The target is thioredoxin from Rhodopirellula, with this sequence: MEEDKPLMVVVGAPWCPACETLKKTTIANMQNSGELDGVSVALVDRDAEPELAKTLMENEKMIPQIILYSKTEDGRWSRRKLTGYQPVQPVRSLIKRVTATLGRG

The starting binder is a nanobody, numbered sequentially along its chain: QVQLQESGGGLVQAGGSLRLSCKASGISFDIPLMTWYRQAPGKERELVALIFLDLGTKTVDSVKGRFTISRDNVQNTVYLEMNNLKPEDTAVYYCNAYILLSTRTYWGQGTQVTVSS

The predicted pose of the binder on its target:
């Protein structure tokens, strides 16, 4: 696993239609197109892991949450997020913003 | 399947230190997120700390500044360094691993930590 590879965490629940649509359309399409090859993705079930989900979501209460973690050049954390269902374009833009700051080589 | 085995628990006086280990073995998976949980008798299991690959770590407020989570990729081991231990830290400590693109997680068997006053 590359040390600078971003981590995308998707927090949702199986009863949440927007969460299931996000996983089955947006995430699946990006996986199939290879857009997630440079990103580690973890899926967190809020009901199965309520304390982990609360920690990851901080002050947010709505699901789904798409949270992108990365380390900047100076070694600090970057945390960016999207709330609610998202089609591919906003998620793609989020990843590009993070990878542009990492990809100075 | 990923197999997780915790070790390093024991009996310690308040103010003391312990280092827990969680060794991962089995079929090779990318494990983007690993966590430590604890469960005291008669209480719900609670999150203690998490580590995102080599990207970073977070600890919950009750152990912030006292517990540190780290990883050794050569030995496939995640550590929980526990300092300034208090009787309220007494619990069985479990590690938990997430695998890529799945909500499936894997749990270890747990290791007992007992802090005497």
């Amino acid at each position: 696993m590359e040390e600078d590879k971003p981590l995308m965490v998707v927090v949702g629940a199986p009863w949440c239609p927007a969460c299931e649509t996000l996983k089955k359309t947006t995430i699946a399409n990006m996986q199939n197109s290879g857009e997630l090859d440079g990103v580690s993705v973890a899926l967190v079930d809020r009901d199965a892991e309520p304390e982990l989900a609360k920690t990851l979501m901080e002050n947010e209460k709505m699901i789904p949450q798409i949270i992108l973690y990365s380390k900047t050049e100076d070694g600090r954390w970057s945390r960016r997020k999207l709330t609610g269902y998202q089609p591919v374009q906003p998620v793609r833009s989020l990843i590009k913003r993070v990878t542009a700051t990492l990809g100075r080589g | 399947q990923v197999q997780l085995q915790e070790s390093g628990g024991g009996l310690v006086q308040a103010g003391g230190s312990l280092r827990l280990s969680c060794k991962a073995s089995g079929i090779s998976f990318d494990i983007p997120l690993m966590t430590w949980y604890r469960q005291a008798p008669g209480k719900e299991r609670e999150l203690v700390a998490l580590i995102f690959l080599d990207l970073g770590t977070k600890t919950v407020d009750s152990v912030k500044g006292r517990f540190t989570i780290s990883r050794d990729n050569v030995q496939n081991t995640v550590y929980l360094e526990m300092n300034n231990l208090k009787p309220e830290d007494t619990a069985v400590y479990y590690c938990n691993a997430y695998i890529l693109l799945s909500t499936r997680t894997y749990w270890g068997q747990g290791t007992q930590v007992t802090v005497s006053s």

Every structure and every effect on binding described here is inferred by computation, and none has been observed in an experiment.

We begin with Thr103Phe, in the nanobody's CDR3, which ranks worse than its parent, the starting design. A small polar side chain becomes a large aromatic one. Neither version settles into a reliable position on the target, so we have no contacts to explain the difference.

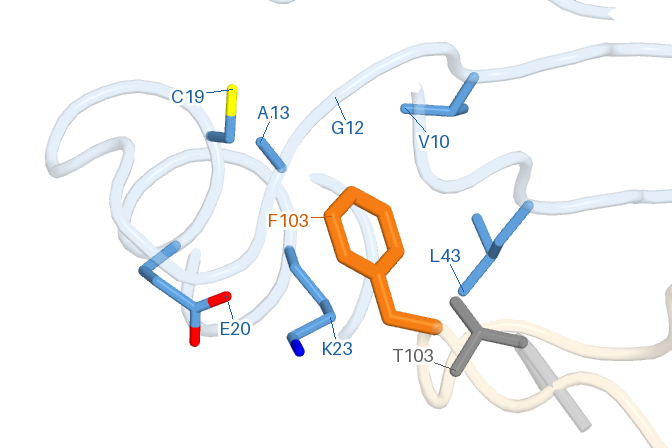
Thr103Phe near target Cys19, Glu20, Lys23 and Leu43, with the old side chain in gray, the new one in orange and target residues in blue. Only one of the repeated predictions is pictured each time, with dashes for its possible hydrogen bonds; a bond that most other predictions lack is treated as absent in the text.

With Phe52Lys, in CDR2, predicted binding is weaker. The mutation trades a hydrophobic ring for a flexible, positively charged chain. The placement of the nanobody remains uncertain, so we cannot say what either side chain touches.

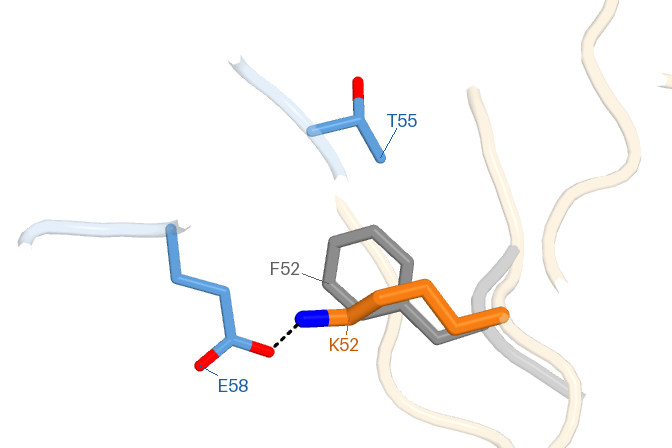
Phe52Lys with target Thr55 and Glu58, the old binder overlaid on the new pose.

Gly56Arg, also in CDR2, underperforms in silico. Replacing glycine adds bulk and charge and restricts the backbone. Any of these could matter, and without a dependable model of the complex we cannot separate them.

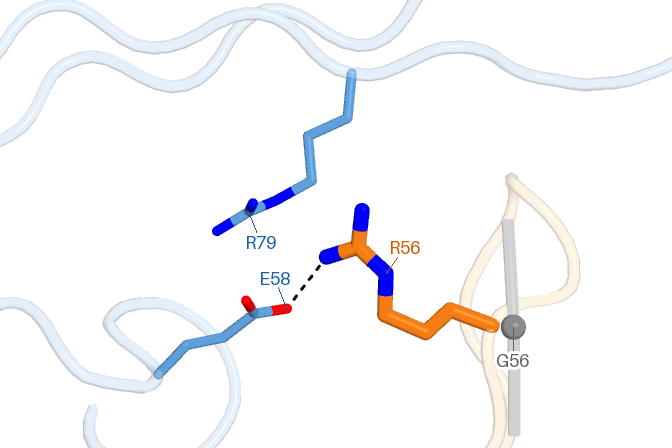
Gly56Arg with target Glu58 and Arg79, the old binder overlaid on the new pose.

Next is Phe52His, and it ranks worse. Histidine keeps a ring but is more polar than phenylalanine. Taken with the lysine result, this hints that nanobody position 52 prefers a hydrophobic side chain, although the docking is again too uncertain to show why.

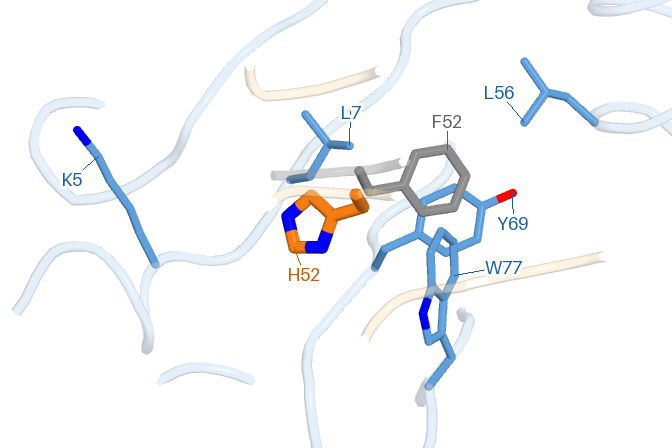
Phe52His with target Lys5, Leu7, Leu56, Tyr69 and Trp77.

Leu53Asp, one step along CDR2, leaves predicted binding about the same. The parent has no reliable pose, and in the mutant the aspartate only grazes target Ser40. So slight a contact seems to offer little, and we keep the leucine.

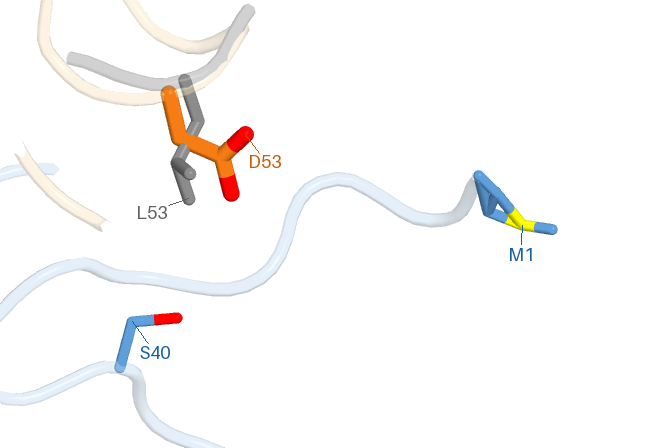
Leu53Asp with target Met1 and Ser40.

Asp54Asn, in the same loop, outperforms the parent in silico. Where we had no trustworthy placement, we now see Asn54 resting against Glu3, in the target's acidic N-terminal segment. Asparagine has nearly the shape of aspartate without its negative charge, so relief of repulsion is a plausible explanation. This mutant becomes the parent.

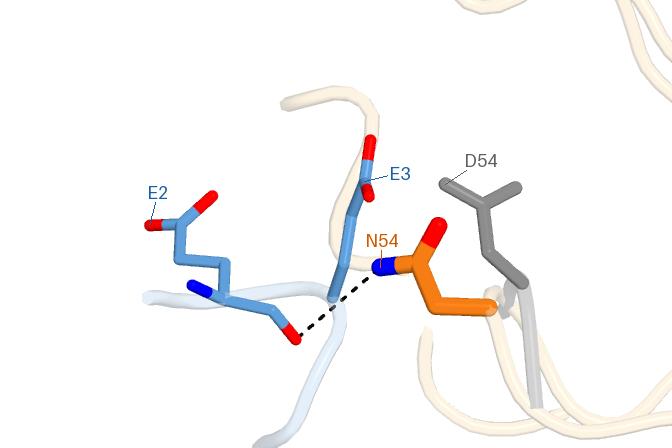
Asp54Asn with target Glu2 and Glu3.

Predicted binding is stronger with Leu100Phe, in CDR3. The leucine lies against Ser40 and Val41 on a target strand, and the phenylalanine keeps both while also reaching Gln31 on a helix. Other contacts appear too: nanobody Pro32 meets target Val41, nanobody Leu55 meets target Pro6, and nanobody Tyr98 meets target Leu43. The broad, flat ring probably spans helix and strand better and helps seat the neighboring loops. We carry Phe100 forward alongside Asn54.

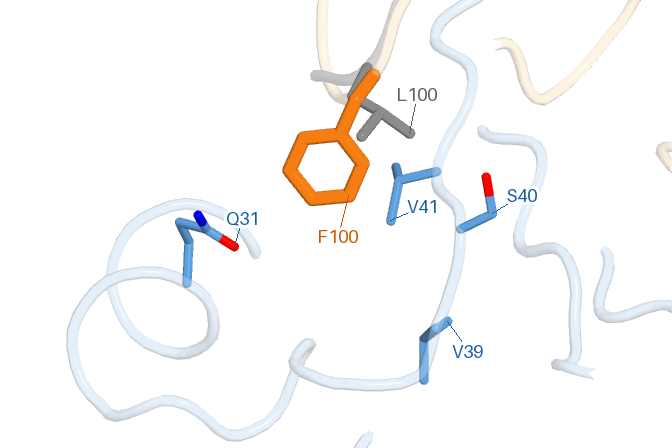
Leu100Phe with target Gln31, Val39, Ser40 and Val41.

In CDR1, Asp30Ser ranks worse. The parent's aspartate hydrogen-bonds to target Ser40, whereas the serine bonds to target Glu2. A hydrogen bond survives, then, but its partner is now near the chain end. A bond to the strand may be worth more than one to a terminus that is probably mobile.

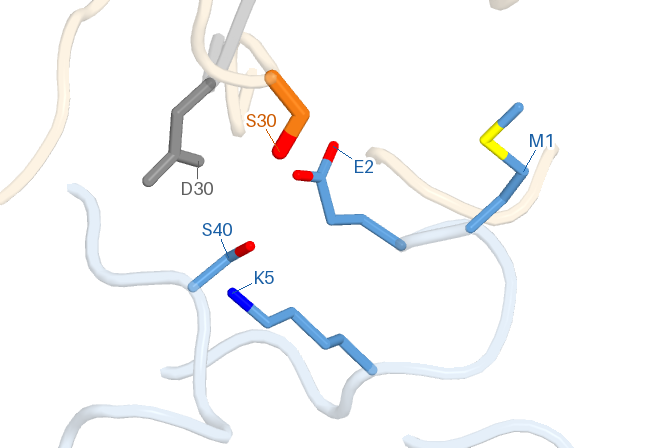
Asp30Ser with target Met1, Glu2, Lys5 and Ser40.

Leu101Gly, in CDR3, makes predicted binding far weaker. In the parent, this leucine does two jobs: its side chain nestles against target Gln31, Val41 and Leu43, and its backbone hydrogen-bonds to the backbone of target Val41. The mutant no longer docks convincingly. Glycine could in principle make the same backbone bond, which suggests that the hydrophobic side chain is needed to hold this stretch in place.

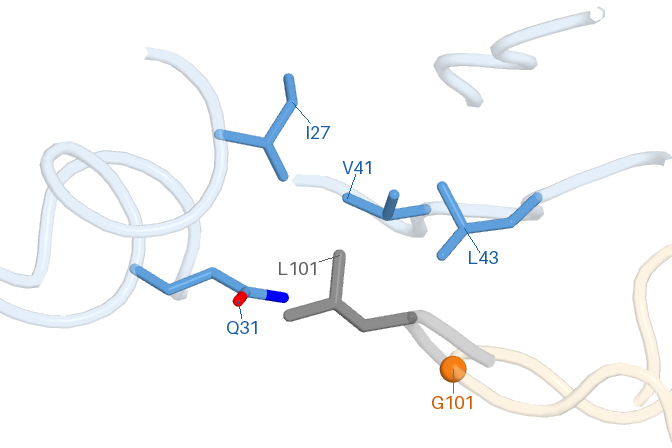
Leu101Gly with target Ile27, Gln31, Val41 and Leu43.

Back in CDR2, Gly56Ser underperforms in silico. The glycine just brushes target Trp77, and the serine finds no consistent partner. Around it, the loop's contacts shift. Nanobody Phe52 gives up target Trp77 and gains target Val9, nanobody Leu55 moves from target Pro6 to Glu3, and nanobody Asn54 loses a backbone hydrogen bond to target Lys71. Since arginine also fared worse here, glycine may be allowing a loop shape that side chains disturb.

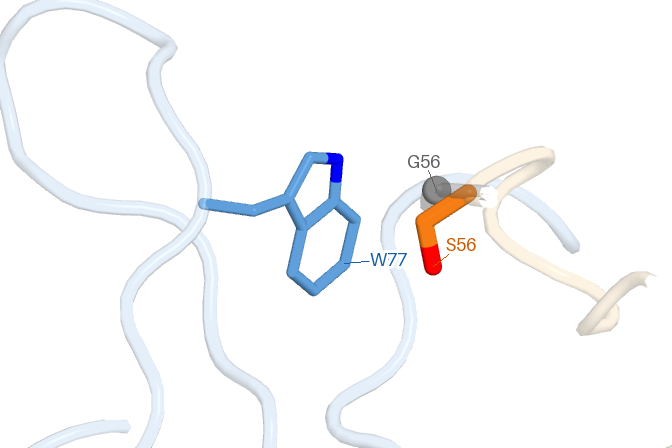
Gly56Ser with target Trp77.

The CDR1 mutant Pro32Tyr ranks far worse. Proline sits against target Val41 and Ala42, and tyrosine retains only Ala42. Nanobody Tyr98 and Leu101 both lose target Leu43, and nanobody Phe52 loses target Trp77. Tyr98 picks up packing and a hydrogen bond with target Glu49, but this apparently does not compensate. The likely reading is that a compact, rigid proline fits close to the strand, while a bulky ring displaces its neighbors.

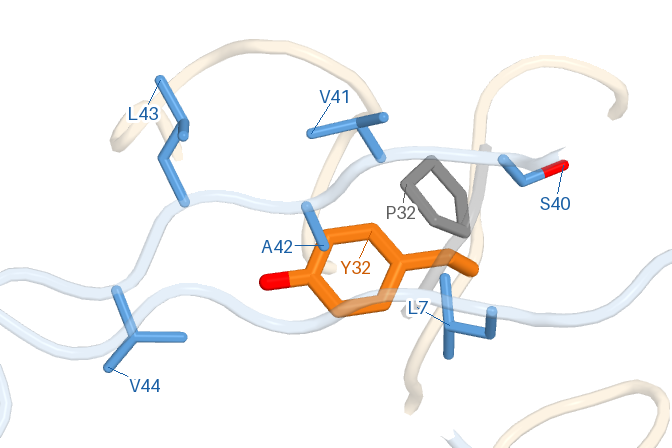
Pro32Tyr with target Leu7 and the stretch from Ser40 to Val44.

For Ser102Val, in CDR3, predicted binding is much weaker. The serine makes only a glancing contact with target Leu43, yet with valine the model loses any reliable pose. So small a contact does not explain so large an effect. Perhaps the branched side chain upsets the loop's conformation next to nanobody Leu101.

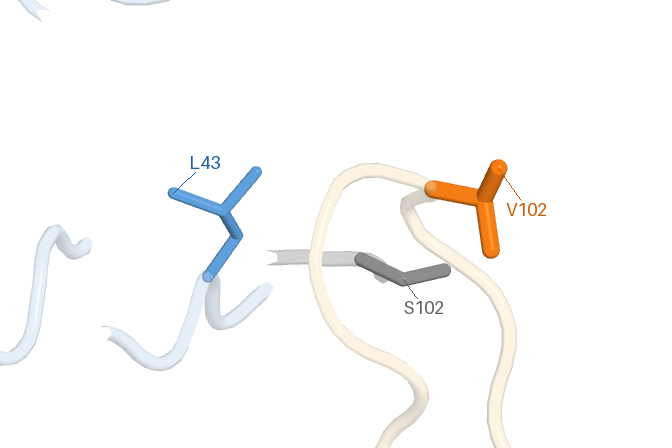
Ser102Val with target Leu43.

Leu101Asp underperforms by a wide margin in silico. The parent's packing on target Gln31, Val41 and Leu43, with its backbone bond to Val41, gives way to an uncertain placement. Aspartate would bring a charge onto a largely hydrophobic patch, where shedding water is costly. Both this result and the glycine result point to a need for nonpolar bulk.

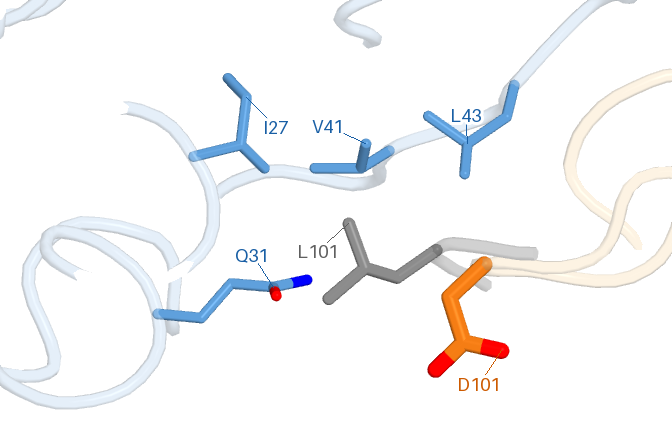
Leu101Asp with target Ile27, Gln31, Val41 and Leu43.

Next door, Phe100Val ranks worse. Of the ring's three target partners, Gln31, Ser40 and Val41, valine keeps only the last. Nanobody Tyr98 and Leu101 also come away from target Leu43, and nanobody Asn54 loses its backbone bond to target Lys71. Valine is hydrophobic, but it appears too short to cover this site.

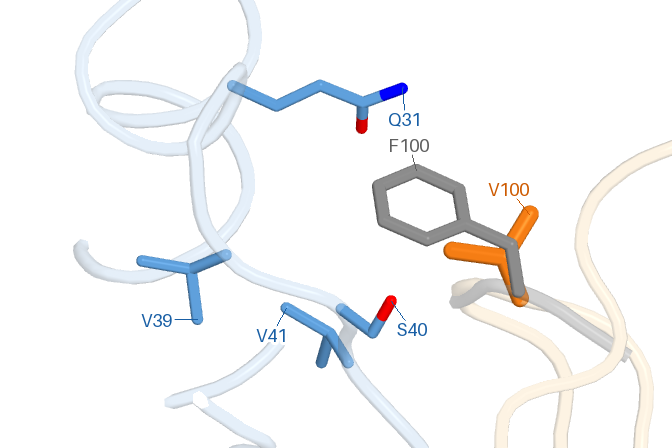
Phe100Val with target Gln31, Val39, Ser40 and Val41.

Phe100Trp gives weaker predicted binding. Tryptophan keeps target Ser40 and Val41, reaches Leu36 and hydrogen-bonds to the backbone of Val39, but it lets go of Gln31. The new contacts bring no net benefit, for reasons the model leaves unclear. The double ring may simply fit less comfortably than a single one.

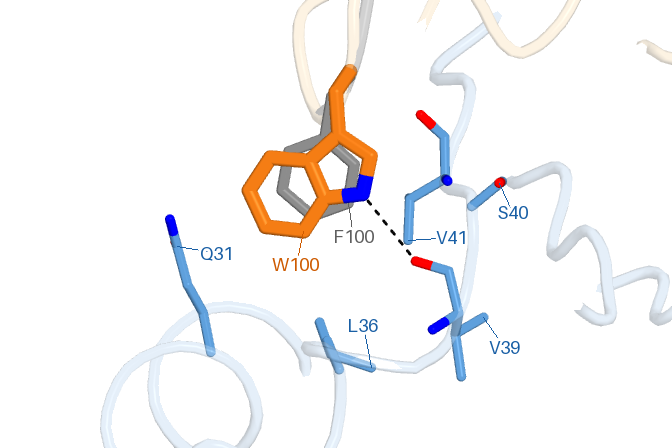
Phe100Trp with target Gln31, Leu36, Val39, Ser40 and Val41.

Phe100His ranks about level with the parent. Histidine stays on target Ser40 and Val41, loses Gln31, and adds a hydrogen bond to the Val41 backbone. Elsewhere there is an exchange: nanobody Pro32, Leu55 and Leu101 gain target Ser40, Trp77 and Leu36, respectively, while nanobody Phe52, Asn54 and Leu55 lose target Trp77, Lys71 and Pro6. Gains and losses seem to balance. Across these variants, a single aromatic ring looks like the best fit, and the parent keeps Phe100.

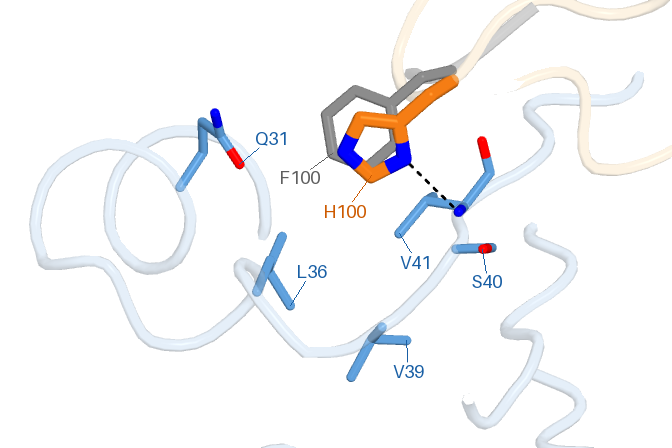
Phe100His with target Gln31, Leu36, Val39, Ser40 and Val41.

Returning to CDR2, Phe52Leu makes predicted binding stronger. Phenylalanine touches target Leu7, Leu56, Tyr69 and Trp77, while leucine touches only Leu7 and Tyr69, and nanobody Asn54 loses its backbone bond to target Lys71. The gains lie with the neighbors: nanobody Leu33, Leu50 and Leu53 now pack against target Ala42, Thr55 and Leu7, respectively. A smaller side chain may let this whole face settle closer, while preserving the hydrophobic character that lysine and histidine lacked in the starting design. Leu52 joins Asn54 and Phe100 in the parent.

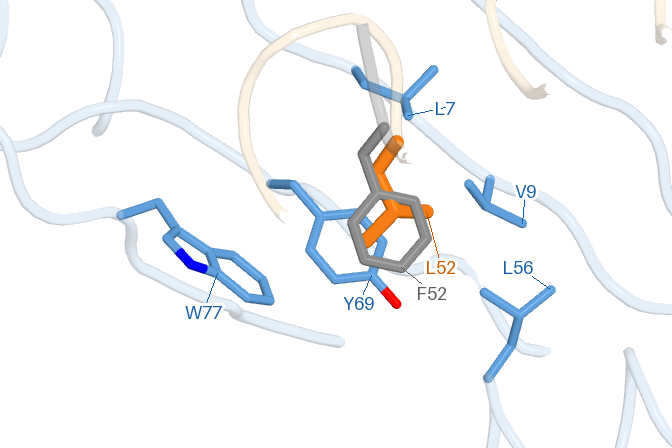
Phe52Leu with target Leu7, Val9, Leu56, Tyr69 and Trp77.

On this parent, Gly56Ala ranks worse. Glycine's light touch on target Trp77 disappears, and alanine has no lasting contact of its own. Nanobody Arg45 gains a salt bridge to target Glu49, and nanobody Leu50 and Asn54 gain target Leu56 and Trp77. However, nanobody Leu33 leaves target Ala42, and nanobody Leu53 leaves target Leu7 and Ser40. Even a methyl group rearranges the interface, which supports the idea that this loop needs glycine's small size or backbone freedom.

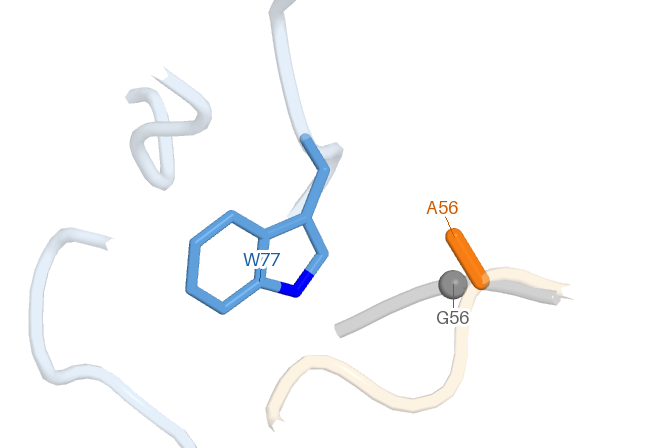
Gly56Ala with target Trp77.

Thr103Lys, in CDR3, leaves predicted binding far weaker. The threonine rests on target Leu43, and with lysine the nanobody has no dependable placement. A long, charged chain is probably a poor substitute beside that leucine. Phenylalanine also fared worse here in the starting design, so compactness may be what counts.

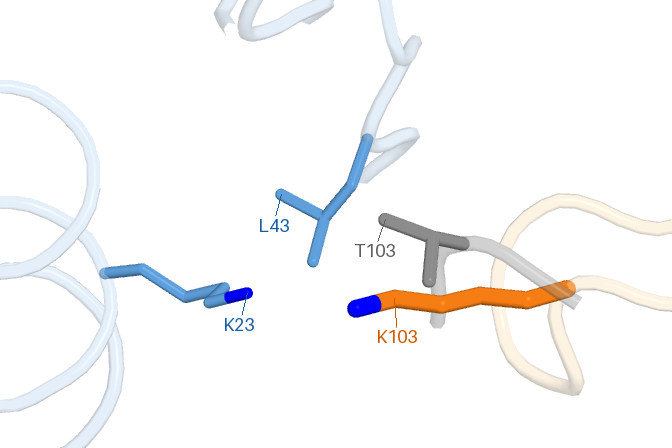
Thr103Lys with target Lys23 and Leu43.

The best design overall is Phe52Leu/Asp54Asn/Leu100Phe. It ranks far better than the starting nanobody, and its interface is now modelled with confidence.

Its sequence is: QVQLQESGGGLVQAGGSLRLSCKASGISFDIPLMTWYRQAPGKERELVALILLNLGTKTVDSVKGRFTISRDNVQNTVYLEMNNLKPEDTAVYYCNAYIFLSTRTYWGQGTQVTVSS

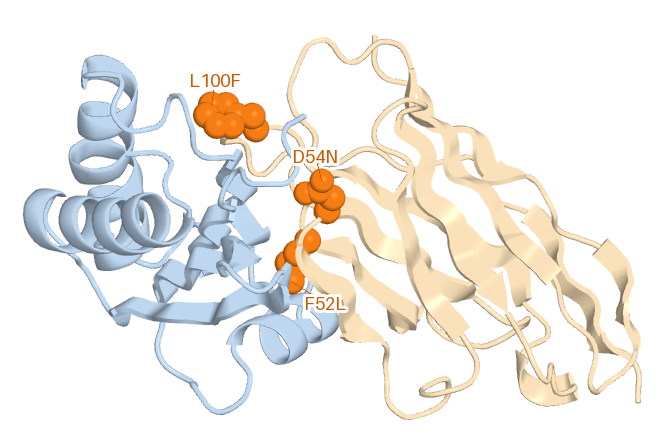
The final complex, with the target in pale blue, the binder in pale orange and the side chains that differ from the start as orange spheres.

So what does this target want from a binder? The predictions favor close coverage of its strand from Ser40 to Val44. On the nanobody, that means a single aromatic ring at 100, either phenylalanine or histidine, and a hydrophobic leucine at 101, whose backbone pairs with target Val41. Compact Pro32 and Thr103 sit along the same strand, as does Tyr98. Aspartate is preferred to serine at nanobody position 30, where in the final model it bonds to target Ser40 and forms a salt bridge with target Lys5.

For the patch around target Leu7 and Tyr69, the predictions favor a medium-sized hydrophobic residue at nanobody position 52, supported by Leu53 and Leu55, with neutral asparagine at 54 beside target Glu3. The modelled interface extends to target Leu52, which meets nanobody Leu33, Thr35, Leu50 and Tyr98, and to target Glu58, which pairs with nanobody Lys58, although those positions were not tested.

In the nanobody, the predictions argue against glycine or aspartate at 101, tyrosine at 32, lysine or phenylalanine at 103, polar replacements at 52, and a side chain as short as valine or as large as tryptophan at 100. They also favor keeping Gly56 and Ser102, which hardly touch the target but may shape the loops that do.